The target is the molybdopterin synthase sulfur carrier subunit from Verrucomicrobiota.

Target sequence: MRIKVQFFSYFRDLAGCDGGVEEVPEGASVSVLLARLMARHPRLAAADRCALVAVGVDYAARDRVLADGDEVSLFPPVQGG

Starting antibody Fv, with heavy (HC) and light (LC) chains each numbered sequentially: VH: EVQLVQSGGDLVQPGGSLRLSCAVSGFTVSSRISTWVRQAPGRGLEWVSLIIPSGLKIYADSVKGRFTISRDNSKNTLYLQMNSLRVEDTAVYYCARPPEDNPSTDALDYWGQGTLVTVSS VL: DIQMTQSPSALSASVGDRVTITCQASQDVHKYVNWYQQKPGKAPKLLIYDASNLQTGVPSRFSGGGSGTDFTFTISSLQPEDIATYYCHQDYTPEYTFGQGTKVELK

Computed backbone of the complex, before any changes:
């Protein structure tokens, strides 16, 4: 299935682009998508554990199951406080 | 040519409601972040809300629960629904967005002309 | 929220003077600071994005610098049309924050 990905802020610099389409297995979770993105964009790996993730109109946990055509937005982690 | 044309400003009583509109031309309203920024008389700029291309909505703490940002892609228009208005919401409200031709920045390149909202008894 | 502390709050300078405004973020925002000019009764105008990039059509006497927490905005030679209020803005997080503004006046 195909997932639309958009990078924001410092994630654009780490990825070298503003987004793209990612192919993931049917029934894949956000965590599976993040692993594929880190493989495609290795510099993202340094920031992935604290990244904020939205699926469509909602913030989403890493165990959220994705559907074909979902739009996933990634924001860099924010330091405490 | 990119333009953001605002409307819907008025004088309202405390507790009232108002909807601001920002009609966008020259680009698609959903292609980039859309933003509301306000400026109380004699004061600085204060961010109010934004909506990202996927539709995620984010609000300043001062307006959360009272204001709703939305867009209508068929009319290419951004909205701000303001409920439970207070005197301290009195401000000029601007819509703003980043450049279409530079996807590496979200800096607010295009601004509407501003619309005054006055909340007074 | 990330606080943006801008200084000075106001300054007076003569035509031809170098003007420097600073902005300090309460945490690391990398390069994600923008600078705007606002004249009375008008919408803000973007001058500098991502700390140091000059927006198209902006005169070269305007410049910006810094990264992390400390940022500067400079007018190399003040012109009469530069009399305005200047704001810094962070967009590192989706909860945007503006500095308090700096009013620049002629001496």
């Amino acid at each position: 299935m195909r997932i639309k990905v958009q990078f924001f802020s410092y994630f654009r610099d780490l990825a070298g682009c503003d987004g793209g389409v990612e192919e993931v297995p049917e029934g894949a979770s956000v965590s599976v998508l993040l692993a594929r993105l880190m493989a495609r964009h290795p510099r993202l790996a340094a920031a992935d554990r604290c990244a904020l993730v939205a699926v469509g109109v909602d913030y989403a946990a890493r165990d959220r199951v994705l559907a074909d055509g979902d739009e996933v937005s990634l924001f860099p982690p924010v330091q405490g406080g | 040519e990119v333009q953001l044309v605002q409307s819907g400003g008025d004088l309202v009583q405390p507790g009232g409601s108002l909807r601001l509109s920002c009609a966008v031309s020259g680009f698609t309203v959903s292609s980039r972040i859309s933003t509301w920024v306000r400026q109380a008389p004699g004061r600085g700029l204060e961010w109010v809300s934004l909506i990202i291309p996927s539709g995620l909505k984010i609000y300043a703490d001062s307006v959360k629960g009272r204001f709703t940002i939305s867009r209508d892609n068929s009319k290419n228009t951004l909205y701000l629904q303001m409920n439970s208005l207070r005197v301290e919401d009195t401000a000029v409200y601007y819509c703003a967005r980043p450049p279409e031709d530079n996807p590496s920045t979200d800096a607010l390149d295009y601004w509407g002309q501003g619309t005054l909202v006055t909340v007074s008894s | 929220d990330i606080q943006m502390t801008q200084s000075p709050s106001a300054l007076s300078a003569s035509v031809g003077d170098r003007v420097t405004i600073t902005c300090q973020a309460s945490q690391d925002v990398h390069k994600y600071v923008n600078w705007y000019q606002q004249k009375p009764g008008k919408a803000p105008k973007l001058l500098i994005y991502d700390a140091s990039n000059l927006q198209t059509g902006v005169p070269s006497r305007f410049s910006g610098g810094g990264s992390g927490t400390d940022f500067t905005f400079t007018i190399s030679s003040l012109q009469p049309e530069d009399i305005a209020t200047y704001y810094c803005h962070q967009d590192y997080t989706p909860e945007y924050t503006f500095g308090q503004g700096t009013k620049v006046e002629l001496k």

All structures and binding effects described here come from computer prediction, not from experiment.

What happens with LC p.Tyr92Arg and p.Pro94Ala together? In CDR-L3, Tyr92 lies against target Tyr10 and Pro76 and hydrogen-bonds through its backbone to target Ser9, while Pro94 rests on target Phe75. The variant is a far poorer predicted binder, and the starting design remains the running best. No reliable pose emerges. Losing ring surfaces beside the target's aromatics may be the cause, though the two changes cannot be separated.

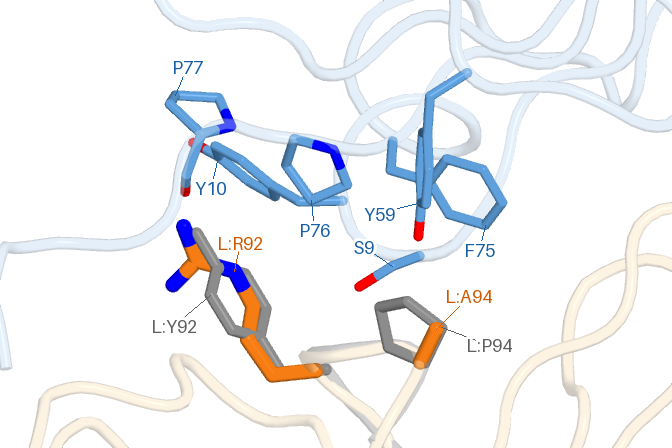
LC p.Tyr92Arg and p.Pro94Ala are overlaid on the earlier pose near target Tyr10, Phe75 and Pro76, with old side chains gray, new ones orange and target residues blue. Throughout, dashed lines are the polar contacts of just the one model drawn; the discussion ignores those that don't recur across predictions.

How do HC p.Leu56Arg and p.Ser104Pro fare? Leu56, in CDR-H2, nestles against target Val57, Asp58, Tyr59 and Phe75; Ser104, in CDR-H3, only grazes target Arg12. The calculation strongly disfavors the pair, which is dropped. The binding arrangement becomes uncertain. Arginine may put a charge in a largely nonpolar patch, or proline may distort its loop.

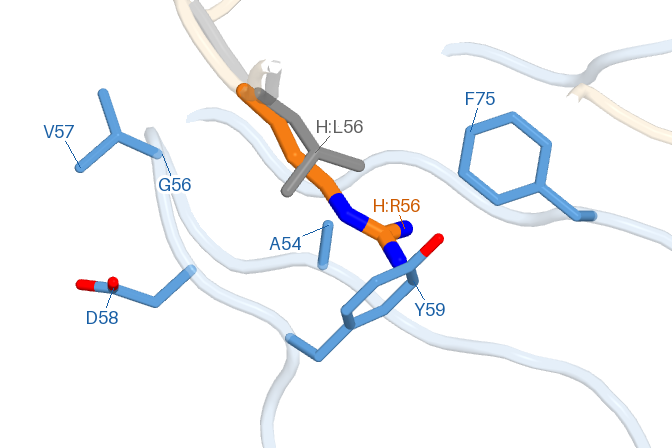
HC p.Leu56Arg is overlaid on the earlier pose beside target Val57, Asp58, Tyr59 and Phe75.

What does HC p.Pro53Ala do alone? This CDR-H2 proline sits against Gln6 on a target strand. The change is predicted to diminish binding, so proline stays. Alanine only brushes target Gln6 and Glu71, suggesting that the ring supplies useful surface and perhaps holds the loop in shape.

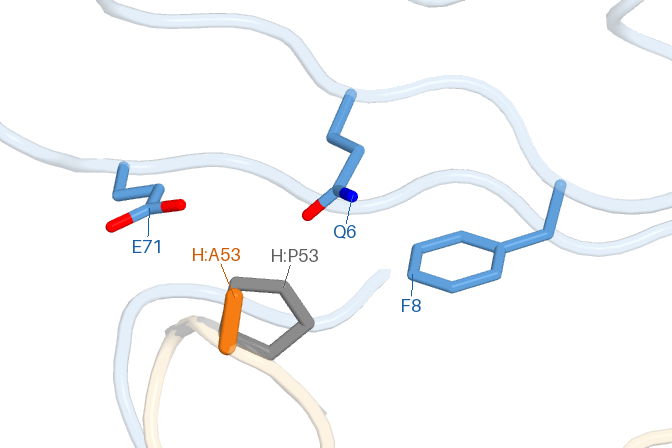
HC p.Pro53Ala is shown with target Gln6, Phe8 and Glu71.

What about LC p.Val29Ile with p.Pro94Ile? Val29, in CDR-L1, has no lasting contact with the target, whereas Pro94 meets target Phe75. This variant is expected to enhance affinity and becomes the running best. Ile29 stays off the target, and Ile94 keeps the Phe75 contact. Elsewhere, HC Ile58 reaches target Tyr59, and HC Arg32 is no longer near the like charge of target Arg12. A branched nonpolar side chain plausibly suits Phe75, but either change could be responsible.

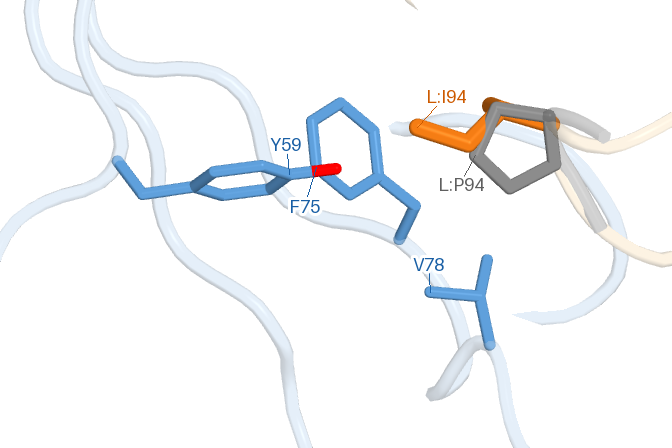
LC p.Pro94Ile is shown with target Tyr59, Phe75 and Val78.

How does LC p.Tyr96Trp compare? Tyr96 belongs to CDR-L3 but makes no steady target contact. Predicted binding is essentially unchanged, and tyrosine is kept. Tryptophan does not engage the target either. Target Tyr59 gains LC Ile94 as a partner and loses HC Ile58, possibly an even trade.

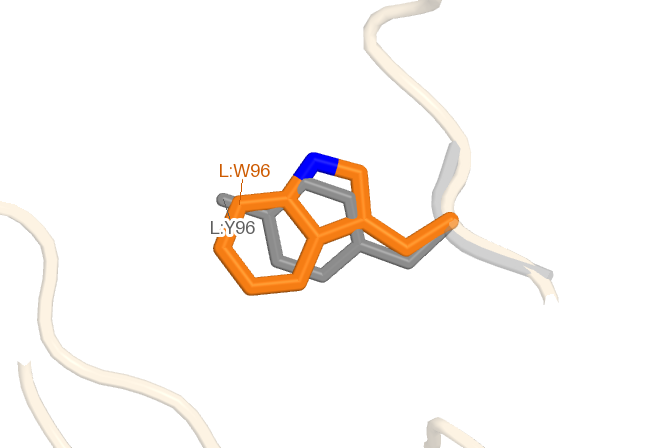
LC p.Tyr96Trp is shown with no target residue near enough to draw.

What follows from HC p.Leu56Phe plus p.Thr105Glu? Leu56 covers the target patch of Val57 to Tyr59 and Phe75, and Thr105, in CDR-H3, skims target Arg12. The result is a poorer predicted binder and is set aside. Phe56 retains leucine's partners and adds target Ala54, while Glu105 forms no steady contact, despite a charge opposite to Arg12. The rigid ring may fit less comfortably, or the glutamate may lack a partner to offset its cost.

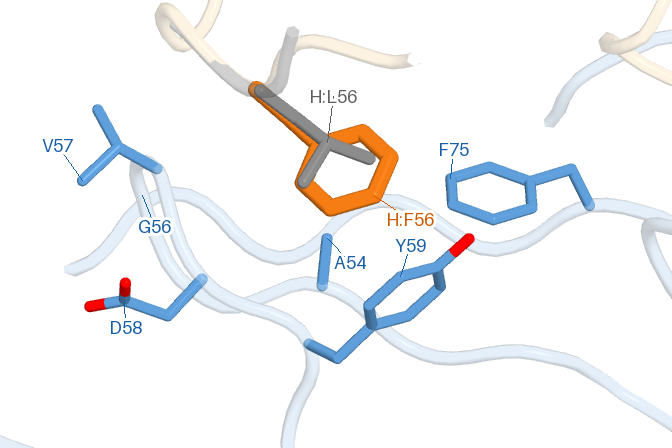
HC p.Leu56Phe is shown with target Ala54, Val57, Asp58, Tyr59 and Phe75.

Does HC p.Pro103Leu alter the picture? Pro103, in CDR-H3, leans on target Asp18. The calculation has no real preference, so the running best stands. Leucine touches the same aspartate, which probably offers little to a larger nonpolar group.

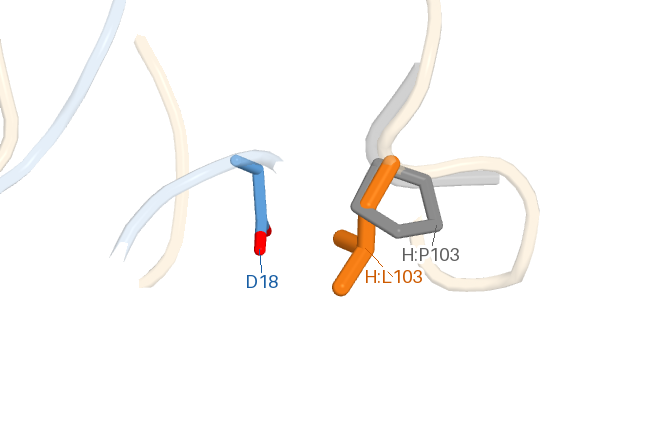
HC p.Pro103Leu is shown beside target Asp18.

What comes of HC p.Pro103Ser with p.Ser104Tyr? The proline contacts target Asp18, and the serine lies at the fringe of target Arg12. Expected affinity stays about level, and neither change is adopted. Ser103 hydrogen-bonds to Asp18 and, through its backbone, to Arg12. Tyr104 lies on target Cys17 and hydrogen-bonds to the backbone of target Gly16. HC Arg32, however, is again near Arg12. That repulsion may offset the gains, or the new bonds may merely replace bonds to water.

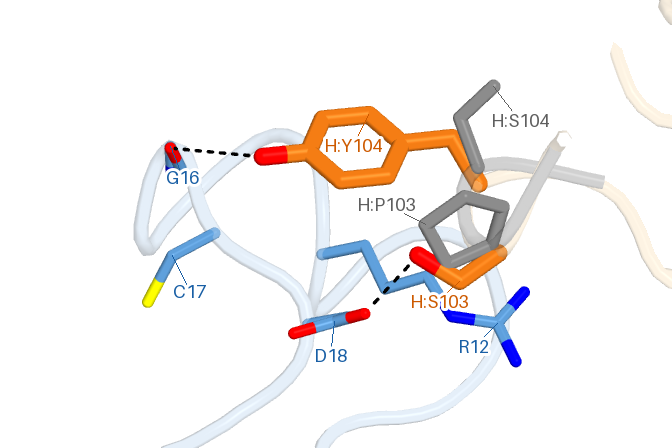
HC p.Pro103Ser and p.Ser104Tyr are shown with target Arg12, Gly16, Cys17 and Asp18.

And HC p.Pro103Ser by itself, again replacing the ring that meets target Asp18? It is neither favored nor disfavored by the calculation, and proline remains. Serine makes the same hydrogen bonds to target Arg12 and Asp18, so these appear to bring no net benefit. The comparison also suggests that Tyr104 added little overall.

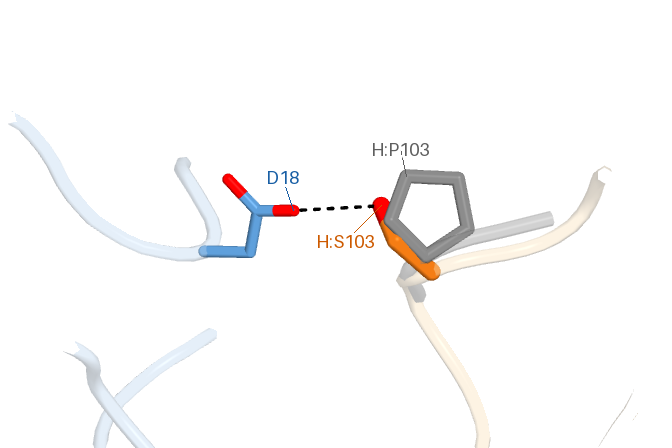
HC p.Pro103Ser is shown beside target Asp18.

What is the effect of LC p.His30Glu and p.Lys31Met? In CDR-L1, His30 rests against target Tyr10, and Lys31 forms a salt bridge with target Asp13. The pair is expected to reduce affinity sharply and is discarded. Both new residues hardly reach those partners. LC Tyr32 also loses its hydrogen bond to the backbone of target Ser9, and LC Tyr92 leaves target Pro76. Removing a positive charge and adding a negative one near Asp13 probably loosens this whole region.

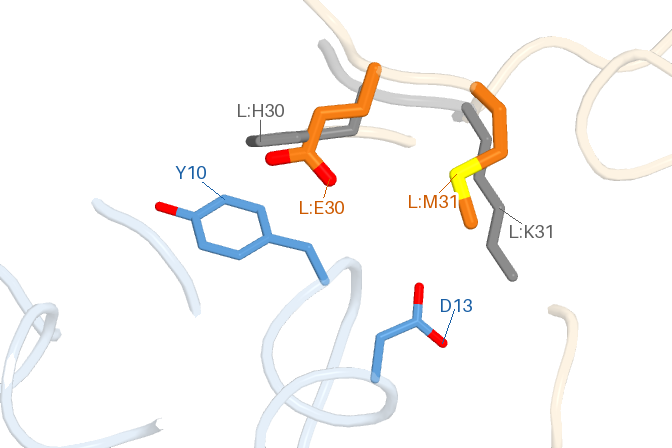
LC p.His30Glu and p.Lys31Met are shown with target Tyr10 and Asp13.

Where do HC p.Gly55Tyr and p.Leu56Phe lead? Gly55 lightly touches target Gly56 and Val57, next to the patch that Leu56 covers. The calculation disfavors this variant, leaving the running best in place. Phe56 again adds target Ala54, but Tyr55 only brushes Val57. HC Ser54 loses its hydrogen bond and packing with target Gly56, HC Ile33 leaves target Phe8, and HC Arg32 approaches target Arg12. The added bulk, or the loss of glycine's flexibility, may displace CDR-H2.

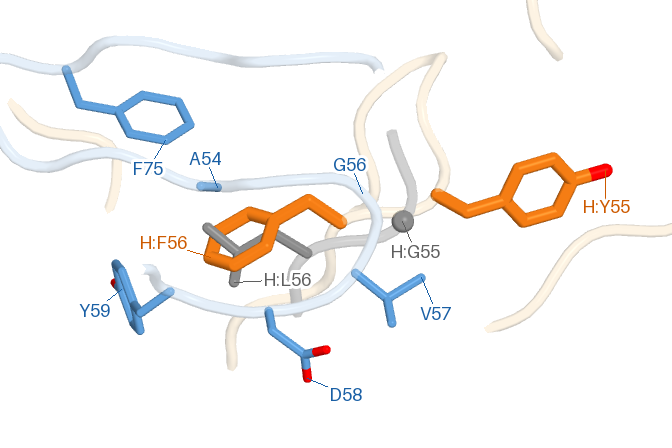
HC p.Gly55Tyr and p.Leu56Phe are shown with target Ala54, Gly56 to Tyr59, and Phe75.

What does HC p.Ile58Val bring? Ile58, in CDR-H2, presses against target Tyr59. The change is predicted to boost binding and joins the running best. Valine scarcely touches Tyr59, but LC Ile94 now packs against that ring. Trimming one carbon may let the two chains settle more comfortably around it.

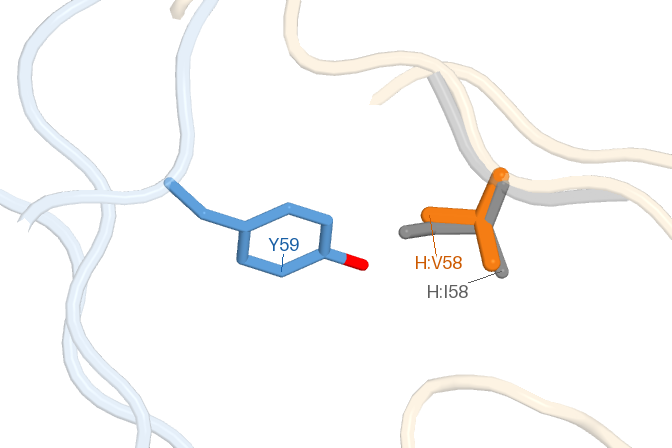
HC p.Ile58Val is shown beside target Tyr59.

How is HC p.Pro103Phe received? In the running best, the backbone of Pro103 hydrogen-bonds to target Arg12. Predicted binding hardly moves, and the change is not kept. Phenylalanine lacks that bond and only skirts target Arg12 and Asp18. As with leucine and serine, side-chain identity seems to matter little here.

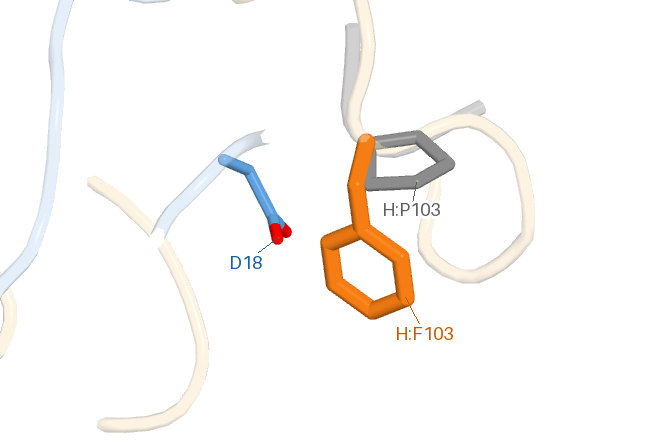
HC p.Pro103Phe is shown near target Asp18.

What results from HC p.Ser104Met with p.Asp109Val? Both lie in CDR-H3, where Ser104 grazes target Arg12 and Asp109 has no persistent target contact. The variant is a better predicted binder and takes over as the running best. Met104 spreads across target Arg12, Cys17 and Asp18, and HC Pro53 regains its contact with target Gln6. Flexible methionine plausibly fits the cysteine and the nonpolar stretches of its charged neighbors. Val109 stays off the target but could contribute through loop shape.

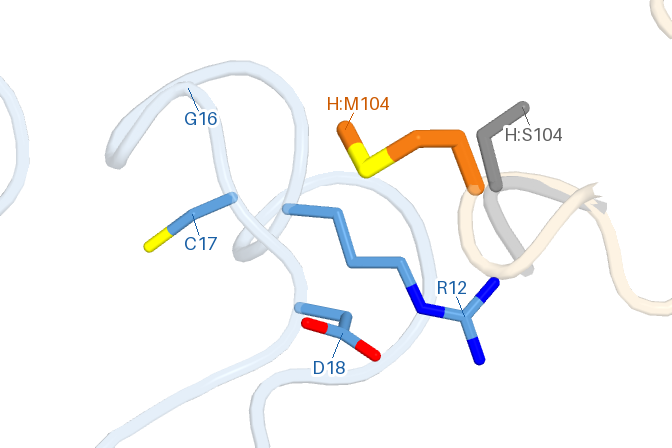
HC p.Ser104Met is shown with target Arg12, Gly16, Cys17 and Asp18.

What do HC p.Leu56Tyr and LC p.Gln27Arg do together? Leu56 by now touches target Ala54 as well as Val57 to Tyr59 and Phe75, while Gln27, in CDR-L1, lies against target Gln79. The pair is expected to reduce affinity and is not retained. Tyr56 keeps the same partners, and Arg27 trades the Gln79 contact for a hydrogen bond to the backbone of target Pro77. The contacts do not clearly explain the loss, though it echoes the earlier variants with a ring at HC 56.

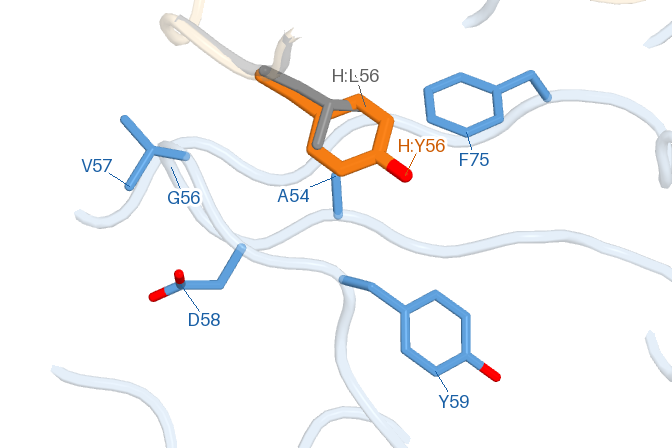
HC p.Leu56Tyr is shown with target Ala54, Val57, Asp58, Tyr59 and Phe75.

The best design overall carries HC p.Ile58Val, p.Ser104Met and p.Asp109Val with LC p.Val29Ile and p.Pro94Ile. It is a far better predicted binder than the start, and its interface is modelled with confidence.

Its sequences are: VH: EVQLVQSGGDLVQPGGSLRLSCAVSGFTVSSRISTWVRQAPGRGLEWVSLIIPSGLKVYADSVKGRFTISRDNSKNTLYLQMNSLRVEDTAVYYCARPPEDNPMTDALVYWGQGTLVTVSS VL: DIQMTQSPSALSASVGDRVTITCQASQDIHKYVNWYQQKPGKAPKLLIYDASNLQTGVPSRFSGGGSGTDFTFTISSLQPEDIATYYCHQDYTIEYTFGQGTKVELK

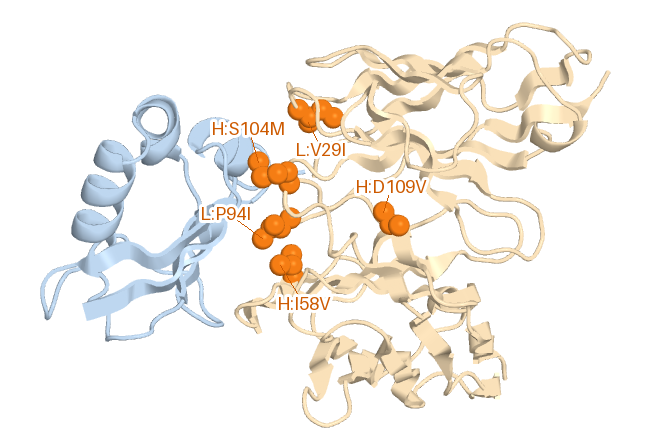
The final complex shows the target in pale blue, the binder in pale orange and side chains that differ from the start as orange spheres.

Against this target, the predictions favor moderately sized nonpolar side chains around target Tyr59 and Phe75: leucine at HC 56, isoleucine at LC 94, and valine over isoleucine at HC 58. HC Pro53 is preferred to alanine beside target Gln6 and Phe8. In the final model, HC Ile33 and Ile52 also cover Phe8, and HC Ser54 hydrogen-bonds to the backbone of target Gly56.

Around target Ser9, Tyr10 and Asp13, the favored design keeps rings at LC His30, Tyr32 and Tyr92 and a positive charge at LC Lys31. Target Arg12 pairs with the negative HC Asp106 and is flanked by HC Met104, although the benefits of Met104 and LC Ile94 were each seen only alongside another change. HC 103 tolerates varied side chains without predicted gain.

The calculations argue against arginine or aromatic rings at HC 56, tyrosine at HC 55, losing the LC 30–31 contacts, and replacing LC Tyr92 and Pro94 with arginine and alanine, though all these cautions rest on paired changes. Throughout, extra bulk or hydrogen bonds alone do not ensure better predicted binding.